The target is an RNA-binding protein from Eubacteriales.

Target sequence: MVIYEQGGLVKSLSGHDKNEIFVILREEGEYLYLADGKTRTSDKPKRKNKKHVQIIHVKKEELNQKLVQGLPVTDVEIKTFIRHFKREN

Starting antibody Fv, numbered sequentially along each chain: VH: QVQLVQSGGEVKKPGASVKVSCKASGYDIDYWALSWVRQAPGQGLEWMGWIFGDLGKTNYEQKFQGRVTMTTDTSTGTAYMELRSLTSDDTAVYYCARFRFARNSPSGGGLATVWGQGTTVTVSS VL: DIQLTQSPDSLAVSLGERATINCKSSQSLLDSKLNLNGLAWYQQKPGQPPKLLIYWASNRYSGVPDRFSGSGSGTDFTLTISSLQAEDVAVYYCQQLLSSYVTFGGGTKVDIK

The two are predicted to dock like this:
Amino acid sequence: MVIYEQGGLVKSLSGHDKNEIFVILREEGEYLYLADGKTRTSDKPKRKNKKHVQIIHVKKEELNQKLVQGLPVTDVEIKTFIRHFKREN
Amino acid sequence: QVQLVQSGGEVKKPGASVKVSCKASGYDIDYWALSWVRQAPGQGLEWMGWIFGDLGKTNYEQKFQGRVTMTTDTSTGTAYMELRSLTSDDTAVYYCARFRFARNSPSGGGLATVWGQGTTVTVSS
Amino acid sequence: DIQLTQSPDSLAVSLGERATINCKSSQSLLDSKLNLNGLAWYQQKPGQPPKLLIYWASNRYSGVPDRFSGSGSGTDFTLTISSLQAEDVAVYYCQQLLSSYVTFGGGTKVDIK
Repeated sequence: MVIYEQGGLVKSLSGHDKNEIFVILREEGEYLYLADGKTRTSDKPKRKNKKHVQIIHVKKEELNQKLVQGLPVTDVEIKTFIRHFKREN
Repeated sequence: QVQLVQSGGEVKKPGASVKVSCKASGYDIDYWALSWVRQAPGQGLEWMGWIFGDLGKTNYEQKFQGRVTMTTDTSTGTAYMELRSLTSDDTAVYYCARFRFARNSPSGGGLATVWGQGTTVTVSS
Repeated sequence: DIQLTQSPDSLAVSLGERATINCKSSQSLLDSKLNLNGLAWYQQKPGQPPKLLIYWASNRYSGVPDRFSGSGSGTDFTLTISSLQAEDVAVYYCQQLLSSYVTFGGGTKVDIK
């Protein structure tokens, strides 16, 4: 059972964006809505099928709390989280 | 900047239909729910329904079921609300509003953080 | 369906005094997963669309002055304006956050006495 939490990370497994890392903004059925805070912002996310991503078992609690409450997250917050993850892994 | 810009006011006769548009800029209407809320003169806010355009999913308030149709046009970034069989009780300001989903699903409630300017619809003989 | 009843329908308060608005729900608004109460408050000034003030019962939305506070749990909720200002003249609405059917309270008009 894979759980795709808001504020968690995934890595793209296919397409032009293969190996890029995204924050999960929202899950709907077979799809995820993803942002990197760069070309795919929280207001213009990328939709990807779950079969085309790999879950990364890391979640930013502050982002999770904002997203589950229906609050906006900033591109800076998203970029900072991804950058931090990449630096430590 | 996220904005919702609605079509202009309309005057209709009883029995007619009205179709109000809501053009989104600064965000993609396919990925976020859009609600329609109306307000009769001197009255409170009345939620009519929402649409999640990318999935084609709608949820209409029971009072409007069968009379309302909500659609999106992804090529123009525009949402539409059509209300049929108008009566004078439908005289109101009609708002579109972007809902941000709580709890990772439109099945949960949401917060209306961005609103359109409103469209006045007057139904009179 | 969740029904929201606001009281009073209208309220007149002197500048600088406290205004208190109540919202009662027909059923509990506690979201047990989040352990938060799913109630929001909106302000609507004449001729304008509503604006979000308070989310999840007690949290101020961005840019909302700290004279606005929300409290309550379960079925009983309160919006408090600790020191009423002229720009606070508006109608205030509560909204429940628990179901896909959006419900607003009937509104409370706040005026200066």

All structures and binding outcomes here are computed predictions, with no measured affinities behind them.

The first mutant, H:R100->Y in CDR-H3, is predicted to be tolerated relative to the starting design, our initial reference. (H: and L: mark the antibody's heavy and light chains; target residues have no prefix.) The arginine forms a salt bridge with D43 and lies against G70, L71 and P72. Tyrosine hydrogen-bonds to D43 and still covers G70 and P72, so it plausibly does much the same job. Elsewhere, H:W32 gains a hydrogen bond to the S42 backbone and H:K57 a salt bridge with E28, while H:V2 leaves D43. With no net gain, the reference stands.

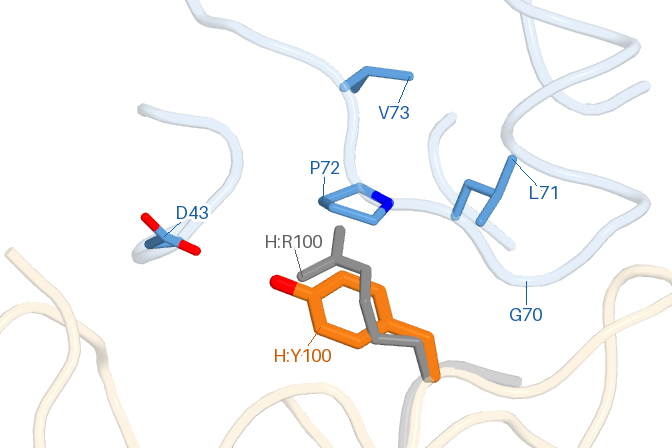
H:R100->Y is shown with the old side chain in gray, the new one in orange, and target residues including D43, G70, L71 and P72 in blue. Only one of the repeated predictions is pictured each time, with dashes for its possible hydrogen bonds; the discussion ignores those that don't recur across predictions.

In CDR-H1, H:W32->F is predicted to be advantageous. Tryptophan rests against L25, whereas phenylalanine rests against D43. The smaller ring may fit better beside the target loop carrying D43, which several heavy-chain residues already engage. This mutant becomes the reference.

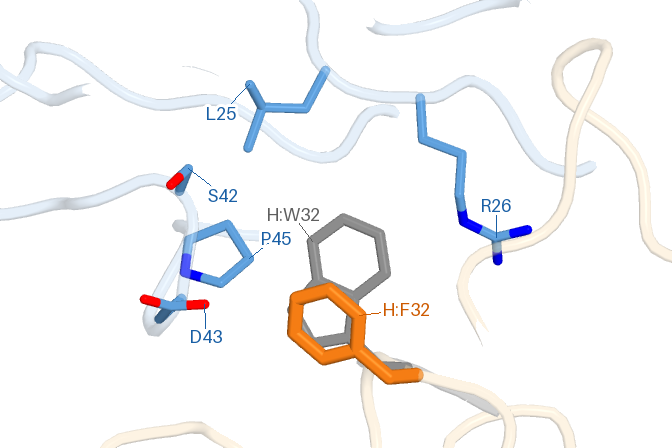
H:W32->F is shown with target residues L25, R26, S42, D43 and P45.

The framework mutation L:Y55->P is also predicted to be advantageous. Both side chains contact L71, but their neighbours adjust: L:N59 gains a hydrogen bond to Q69, L:Y61 reaches P72, and H:R100 loses L71. Compact proline may let CDR-L2 settle more closely against this stretch of the target. The mutation joins H:W32->F in the reference.

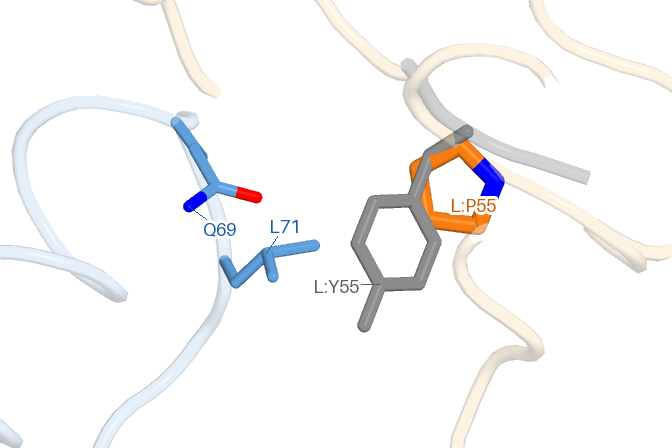
L:Y55->P appears beside target residues Q69 and L71.

H:Y27->A, in CDR-H1, is predicted to be damaging. Alanine still touches D43, as tyrosine does, and H:V2 joins it there. However, H:F32 loses D43 and H:A102 loses Q69, suggesting that the tyrosine ring helps position the surrounding loops. The reference keeps H:Y27.

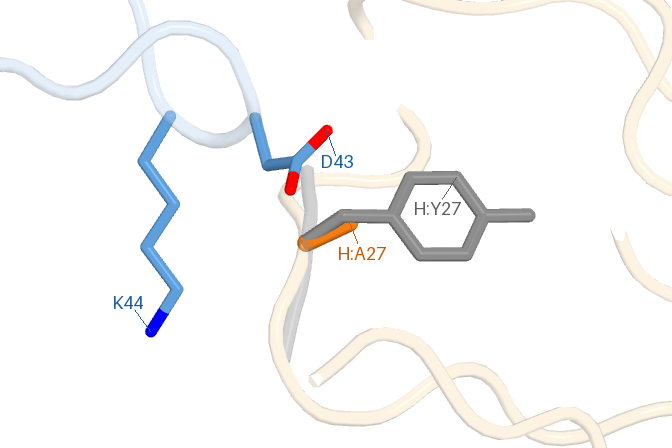
H:Y27->A is drawn with target residues D43 and K44.

Removing a CDR-H3 side chain with H:R103->G is predicted to be tolerated. This position binds V68 through a backbone-to-backbone hydrogen bond, which glycine preserves, so the arginine side chain appears dispensable. Glycine adds a backbone hydrogen bond to Q6, while L:Y61 loses contact with L71. The reference is unchanged.

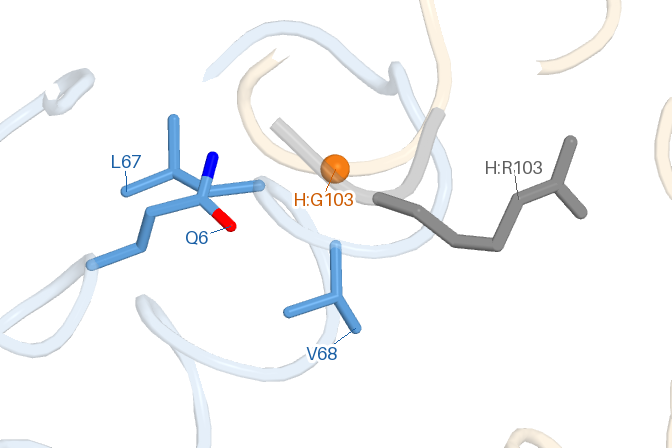
H:R103->G is shown near target residues Q6, L67 and V68.

At the next position, H:N104->D is predicted to be damaging. Asparagine nestles against Q6, R26 and E27 and hydrogen-bonds to the E27 backbone. Aspartate keeps the Q6 and R26 contacts, but it lacks the amide's hydrogen-bond donor and brings a negative charge close to E27. The lost bond and the repulsion probably both contribute, and the mutation is dropped.

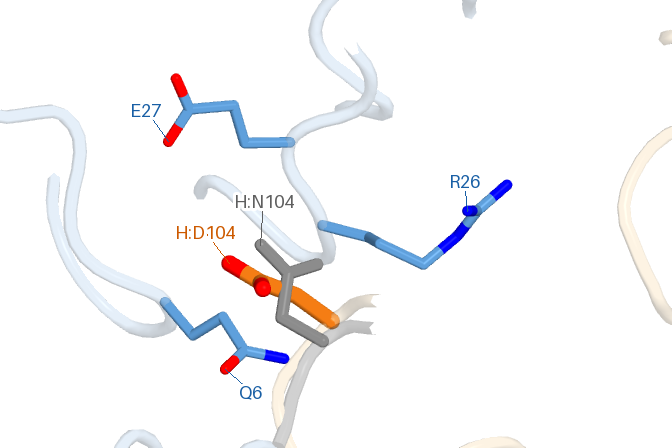
H:N104->D appears with target residues Q6, R26 and E27.

Tried again in the current reference, H:R100->Y is predicted to be tolerated. Tyrosine retains the G70 and P72 contacts and adds L71, but this time no hydrogen bond replaces the salt bridge to D43. Covering this loop with a large side chain may be enough, even without a positive charge. Arginine stays in the reference.

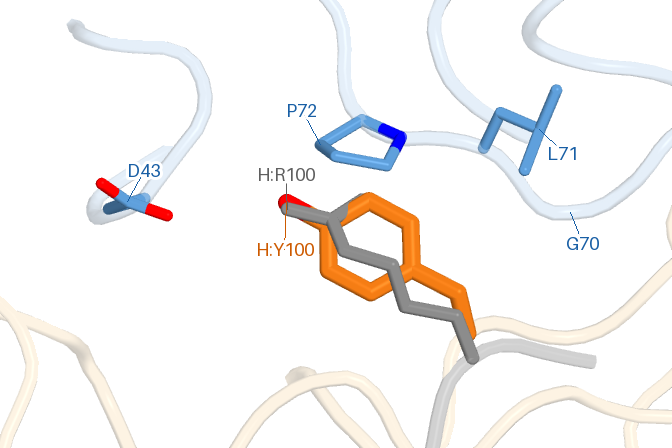
H:R100->Y is drawn with target residues D43, G70, L71 and P72.

The CDR-L2 mutant L:N59->K is likewise predicted to be tolerated. Asparagine hydrogen-bonds to Q69, whereas lysine only grazes it. That bond seems to contribute little, perhaps because water can satisfy the same groups. The mutation is not carried forward.

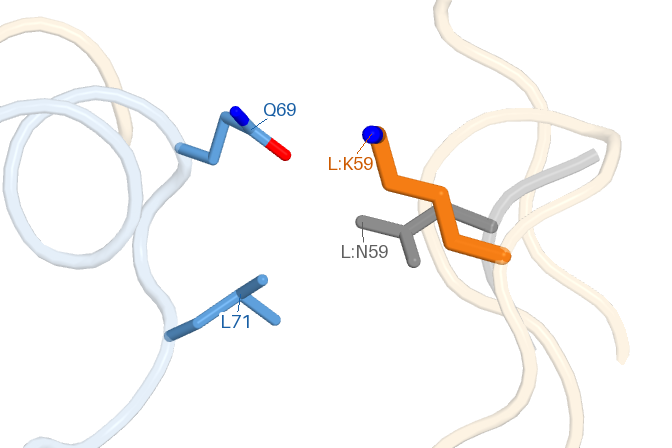
L:N59->K is shown beside target residues Q69 and L71.

H:Y31->A, in CDR-H1, is predicted to be strongly advantageous. Tyrosine lies against Y33, P45 and R47. Alanine gives up R47 but keeps the other two, and its backbone regains a hydrogen bond to R26 that is present in the starting design. R26 also trades contact with H:F52 for contact with H:F32, and H:N104 gains a hydrogen bond to Q6. A likely reading is that the bulky ring holds the loop away from the target, whereas a methyl group lets the backbone approach. This mutant becomes the reference.

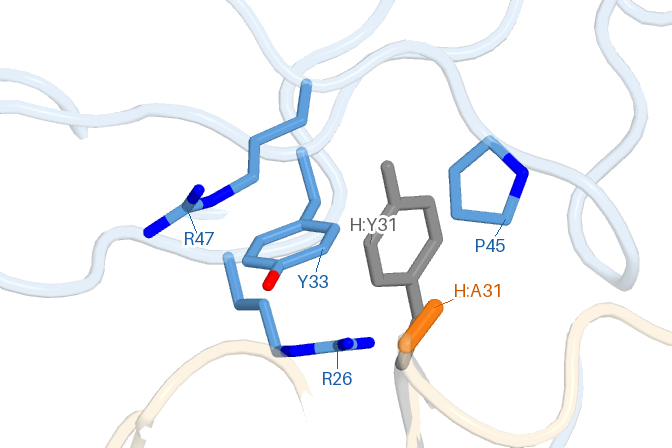
H:Y31->A appears with target residues R26, Y33, P45 and R47.

In the same loop, H:Y27->P is predicted to be severely damaging. Proline maintains contact with D43, but the backbone-to-backbone hydrogen bond between H:D28 and D43 disappears. H:F32 loses both D43 and R26, the latter returning to H:F52. Like alanine, proline removes the ring, and its restricted backbone probably distorts the loop as well, which would explain the larger penalty. Tyrosine is retained.

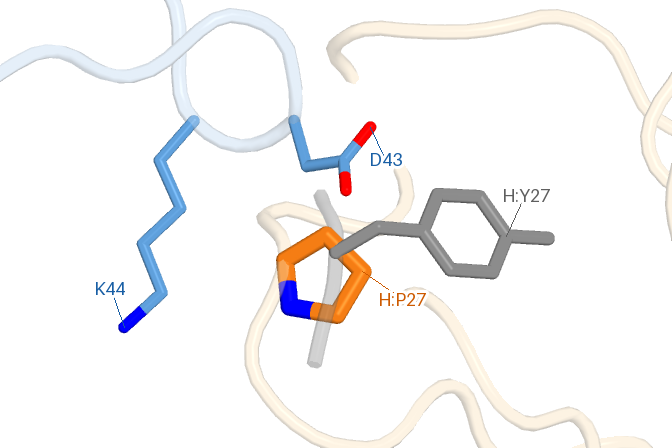
H:Y27->P is drawn beside target residues D43 and K44.

Shortening a CDR-H3 side chain with H:L111->V is predicted to be damaging. Leucine only brushes Q69, G70 and L71, and valine brushes G70 alone. Such faint contacts do not explain the result, although an effect on loop shape is possible. The reference keeps leucine.

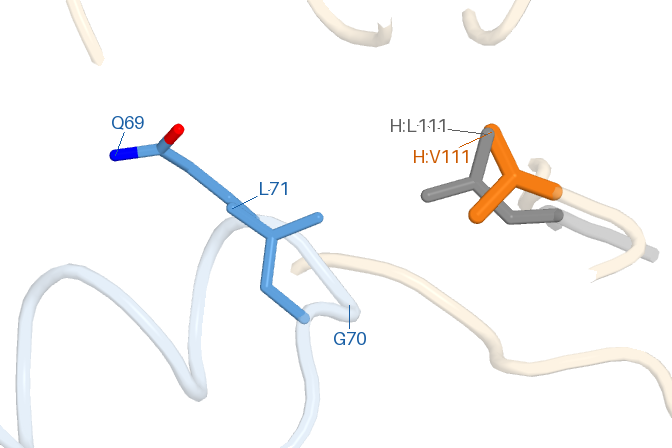
H:L111->V is shown with target residues Q69, G70 and L71.

H:G26->A, at the start of CDR-H1, is predicted to be tolerated. Both residues make only glancing contact with D43 and K44, so the added methyl group seems to find room but no useful partner. The reference does not change.

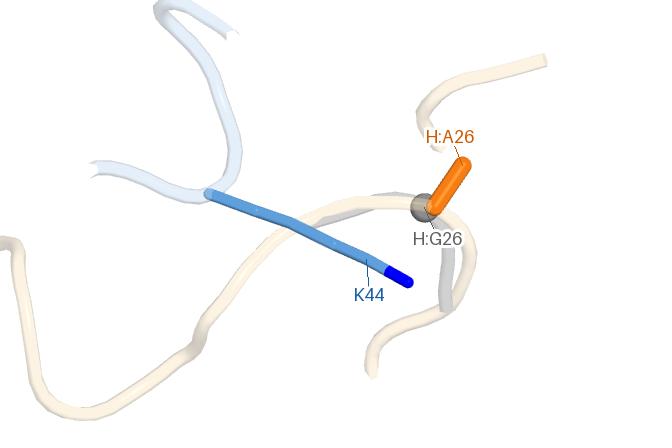
H:G26->A appears next to target residue K44.

The charge reversal H:R98->E, at the base of CDR-H3, is predicted to be damaging. The salt bridge with D43 gives way to two neighbouring negative charges, which presumably repel. Elsewhere, H:F32 loses R26, H:D54 lies less closely against Y33, and H:N104 loses its hydrogen bond to Q6. New contacts from H:F52 to R26 and E28, and a salt bridge from H:D54 to R47, apparently fail to compensate. The mutation is discarded.

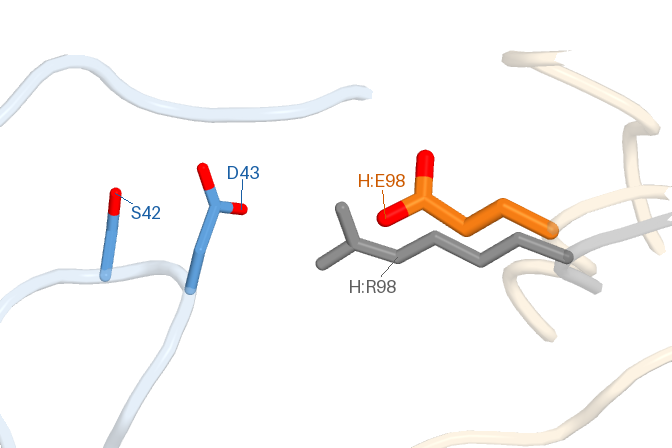
H:R98->E is drawn with target residues S42 and D43.

Further along CDR-H3, H:P106->D is predicted to be tolerated. Proline scarcely reaches E28; aspartate places a like charge near it, and H:N104 loses its hydrogen bond to Q6. These contacts do not explain the absence of a penalty, though a peripheral position may leave the charge screened by water. Proline remains in the reference.

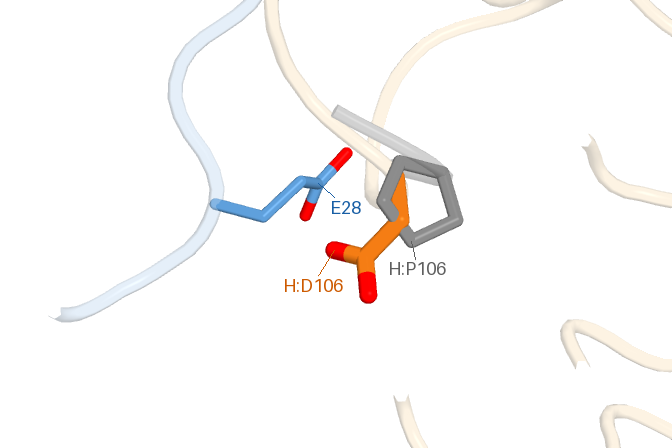
H:P106->D is shown near target residue E28.

Adding a hydroxyl group in CDR-H2 with H:F52->Y is predicted to be damaging. Phenylalanine only skims R26, E28 and Y33, whereas tyrosine hydrogen-bonds to R26 and E28 and presses against E28. In exchange, H:F32 loses R26, and H:D54 loses both its hydrogen bond and its packing with Y33. The new bonds appear to be worth less than the arrangement they displace, and phenylalanine is kept.

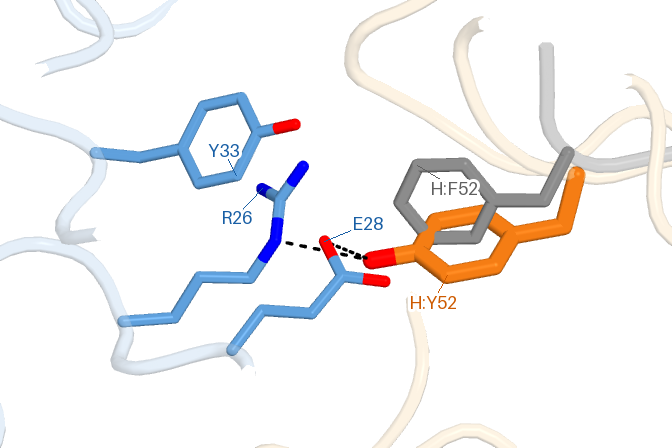
H:F52->Y appears with target residues R26, E28 and Y33.

The CDR-H3 mutant H:A102->Q is predicted to be damaging. Alanine fits against Q69, while glutamine loses that contact and barely reaches V68. The hydrogen bonds from H:R103 to V68 and from H:N104 to Q6 both disappear, and R26 shifts from H:F32 to H:F52. The longer side chain probably pushes the loop away from the target helix. The reference keeps alanine.

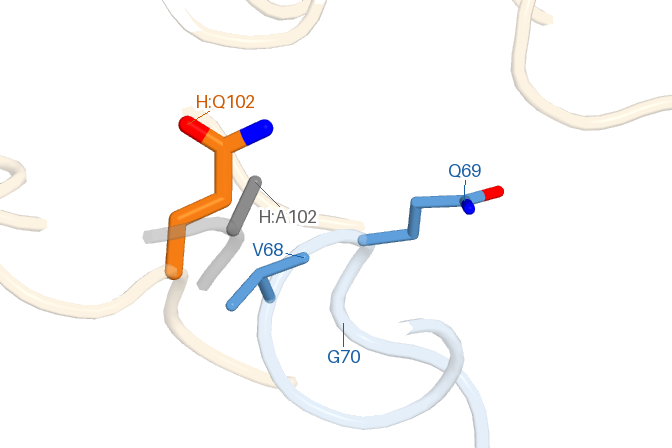
H:A102->Q is drawn with target residues V68, Q69 and G70.

H:R98->N, which removes a positive charge from CDR-H3, is predicted to be damaging. Asparagine loses the D43 salt bridge and makes no consistent target contact. Much as with glutamate, H:F52 and H:D54 gain contacts while H:F32 loses R26 and H:N104 loses its bond to Q6. Because neutral and acidic replacements both fare worse, losing the arginine is a likelier common cause than repulsion alone. The mutation is not adopted.

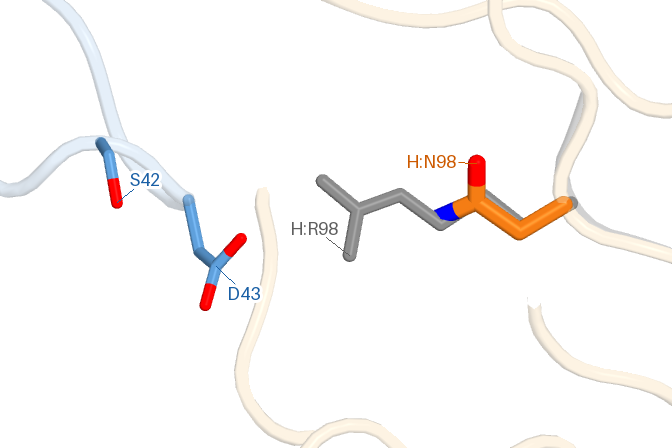
H:R98->N is shown beside target residues S42 and D43.

The best design overall is H:Y31->A + H:W32->F + L:Y55->P. Together these mutations are predicted to be strongly advantageous over the starting design, and the interface is modelled with confidence.

Final sequence: VH: QVQLVQSGGEVKKPGASVKVSCKASGYDIDAFALSWVRQAPGQGLEWMGWIFGDLGKTNYEQKFQGRVTMTTDTSTGTAYMELRSLTSDDTAVYYCARFRFARNSPSGGGLATVWGQGTTVTVSS VL: DIQLTQSPDSLAVSLGERATINCKSSQSLLDSKLNLNGLAWYQQKPGQPPKLLIPWASNRYSGVPDRFSGSGSGTDFTLTISSLQAEDVAVYYCQQLLSSYVTFGGGTKVDIK

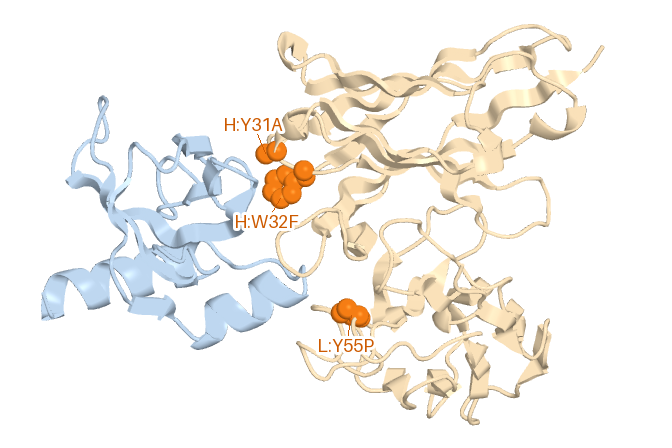
The whole final complex shows the target in pale blue and the antibody in pale orange, with H:A31, H:F32 and L:P55 as orange spheres.

Against this target, the predictions favor a binder that engages three neighbouring patches. Around D43, they favor arginine at H:98 for a salt bridge, tyrosine at H:27, phenylalanine over tryptophan at H:32, and an intact backbone hydrogen bond from H:D28. Along the strands bearing R26, E27 and Y33, they favor small alanine at H:31, a neutral amide at H:104 and phenylalanine at H:52, with H:D54 bonded to Y33. From V68 to P72, they favor alanine at H:102, leucine over valine at H:111 and proline over tyrosine at L:55. Here H:100 accepts arginine or tyrosine, and H:103 appears to work mainly through its backbone.

The predictions disfavor an acid beside E27, loss of the charge at H:98, added bulk at H:102 and removal of the H:Y27 ring, especially by proline. Smaller side chains are favored where they seem to let the loops settle onto the target, whereas new hydrogen bonds, as with tyrosine at H:52, may cost more than they gain if they displace existing contacts.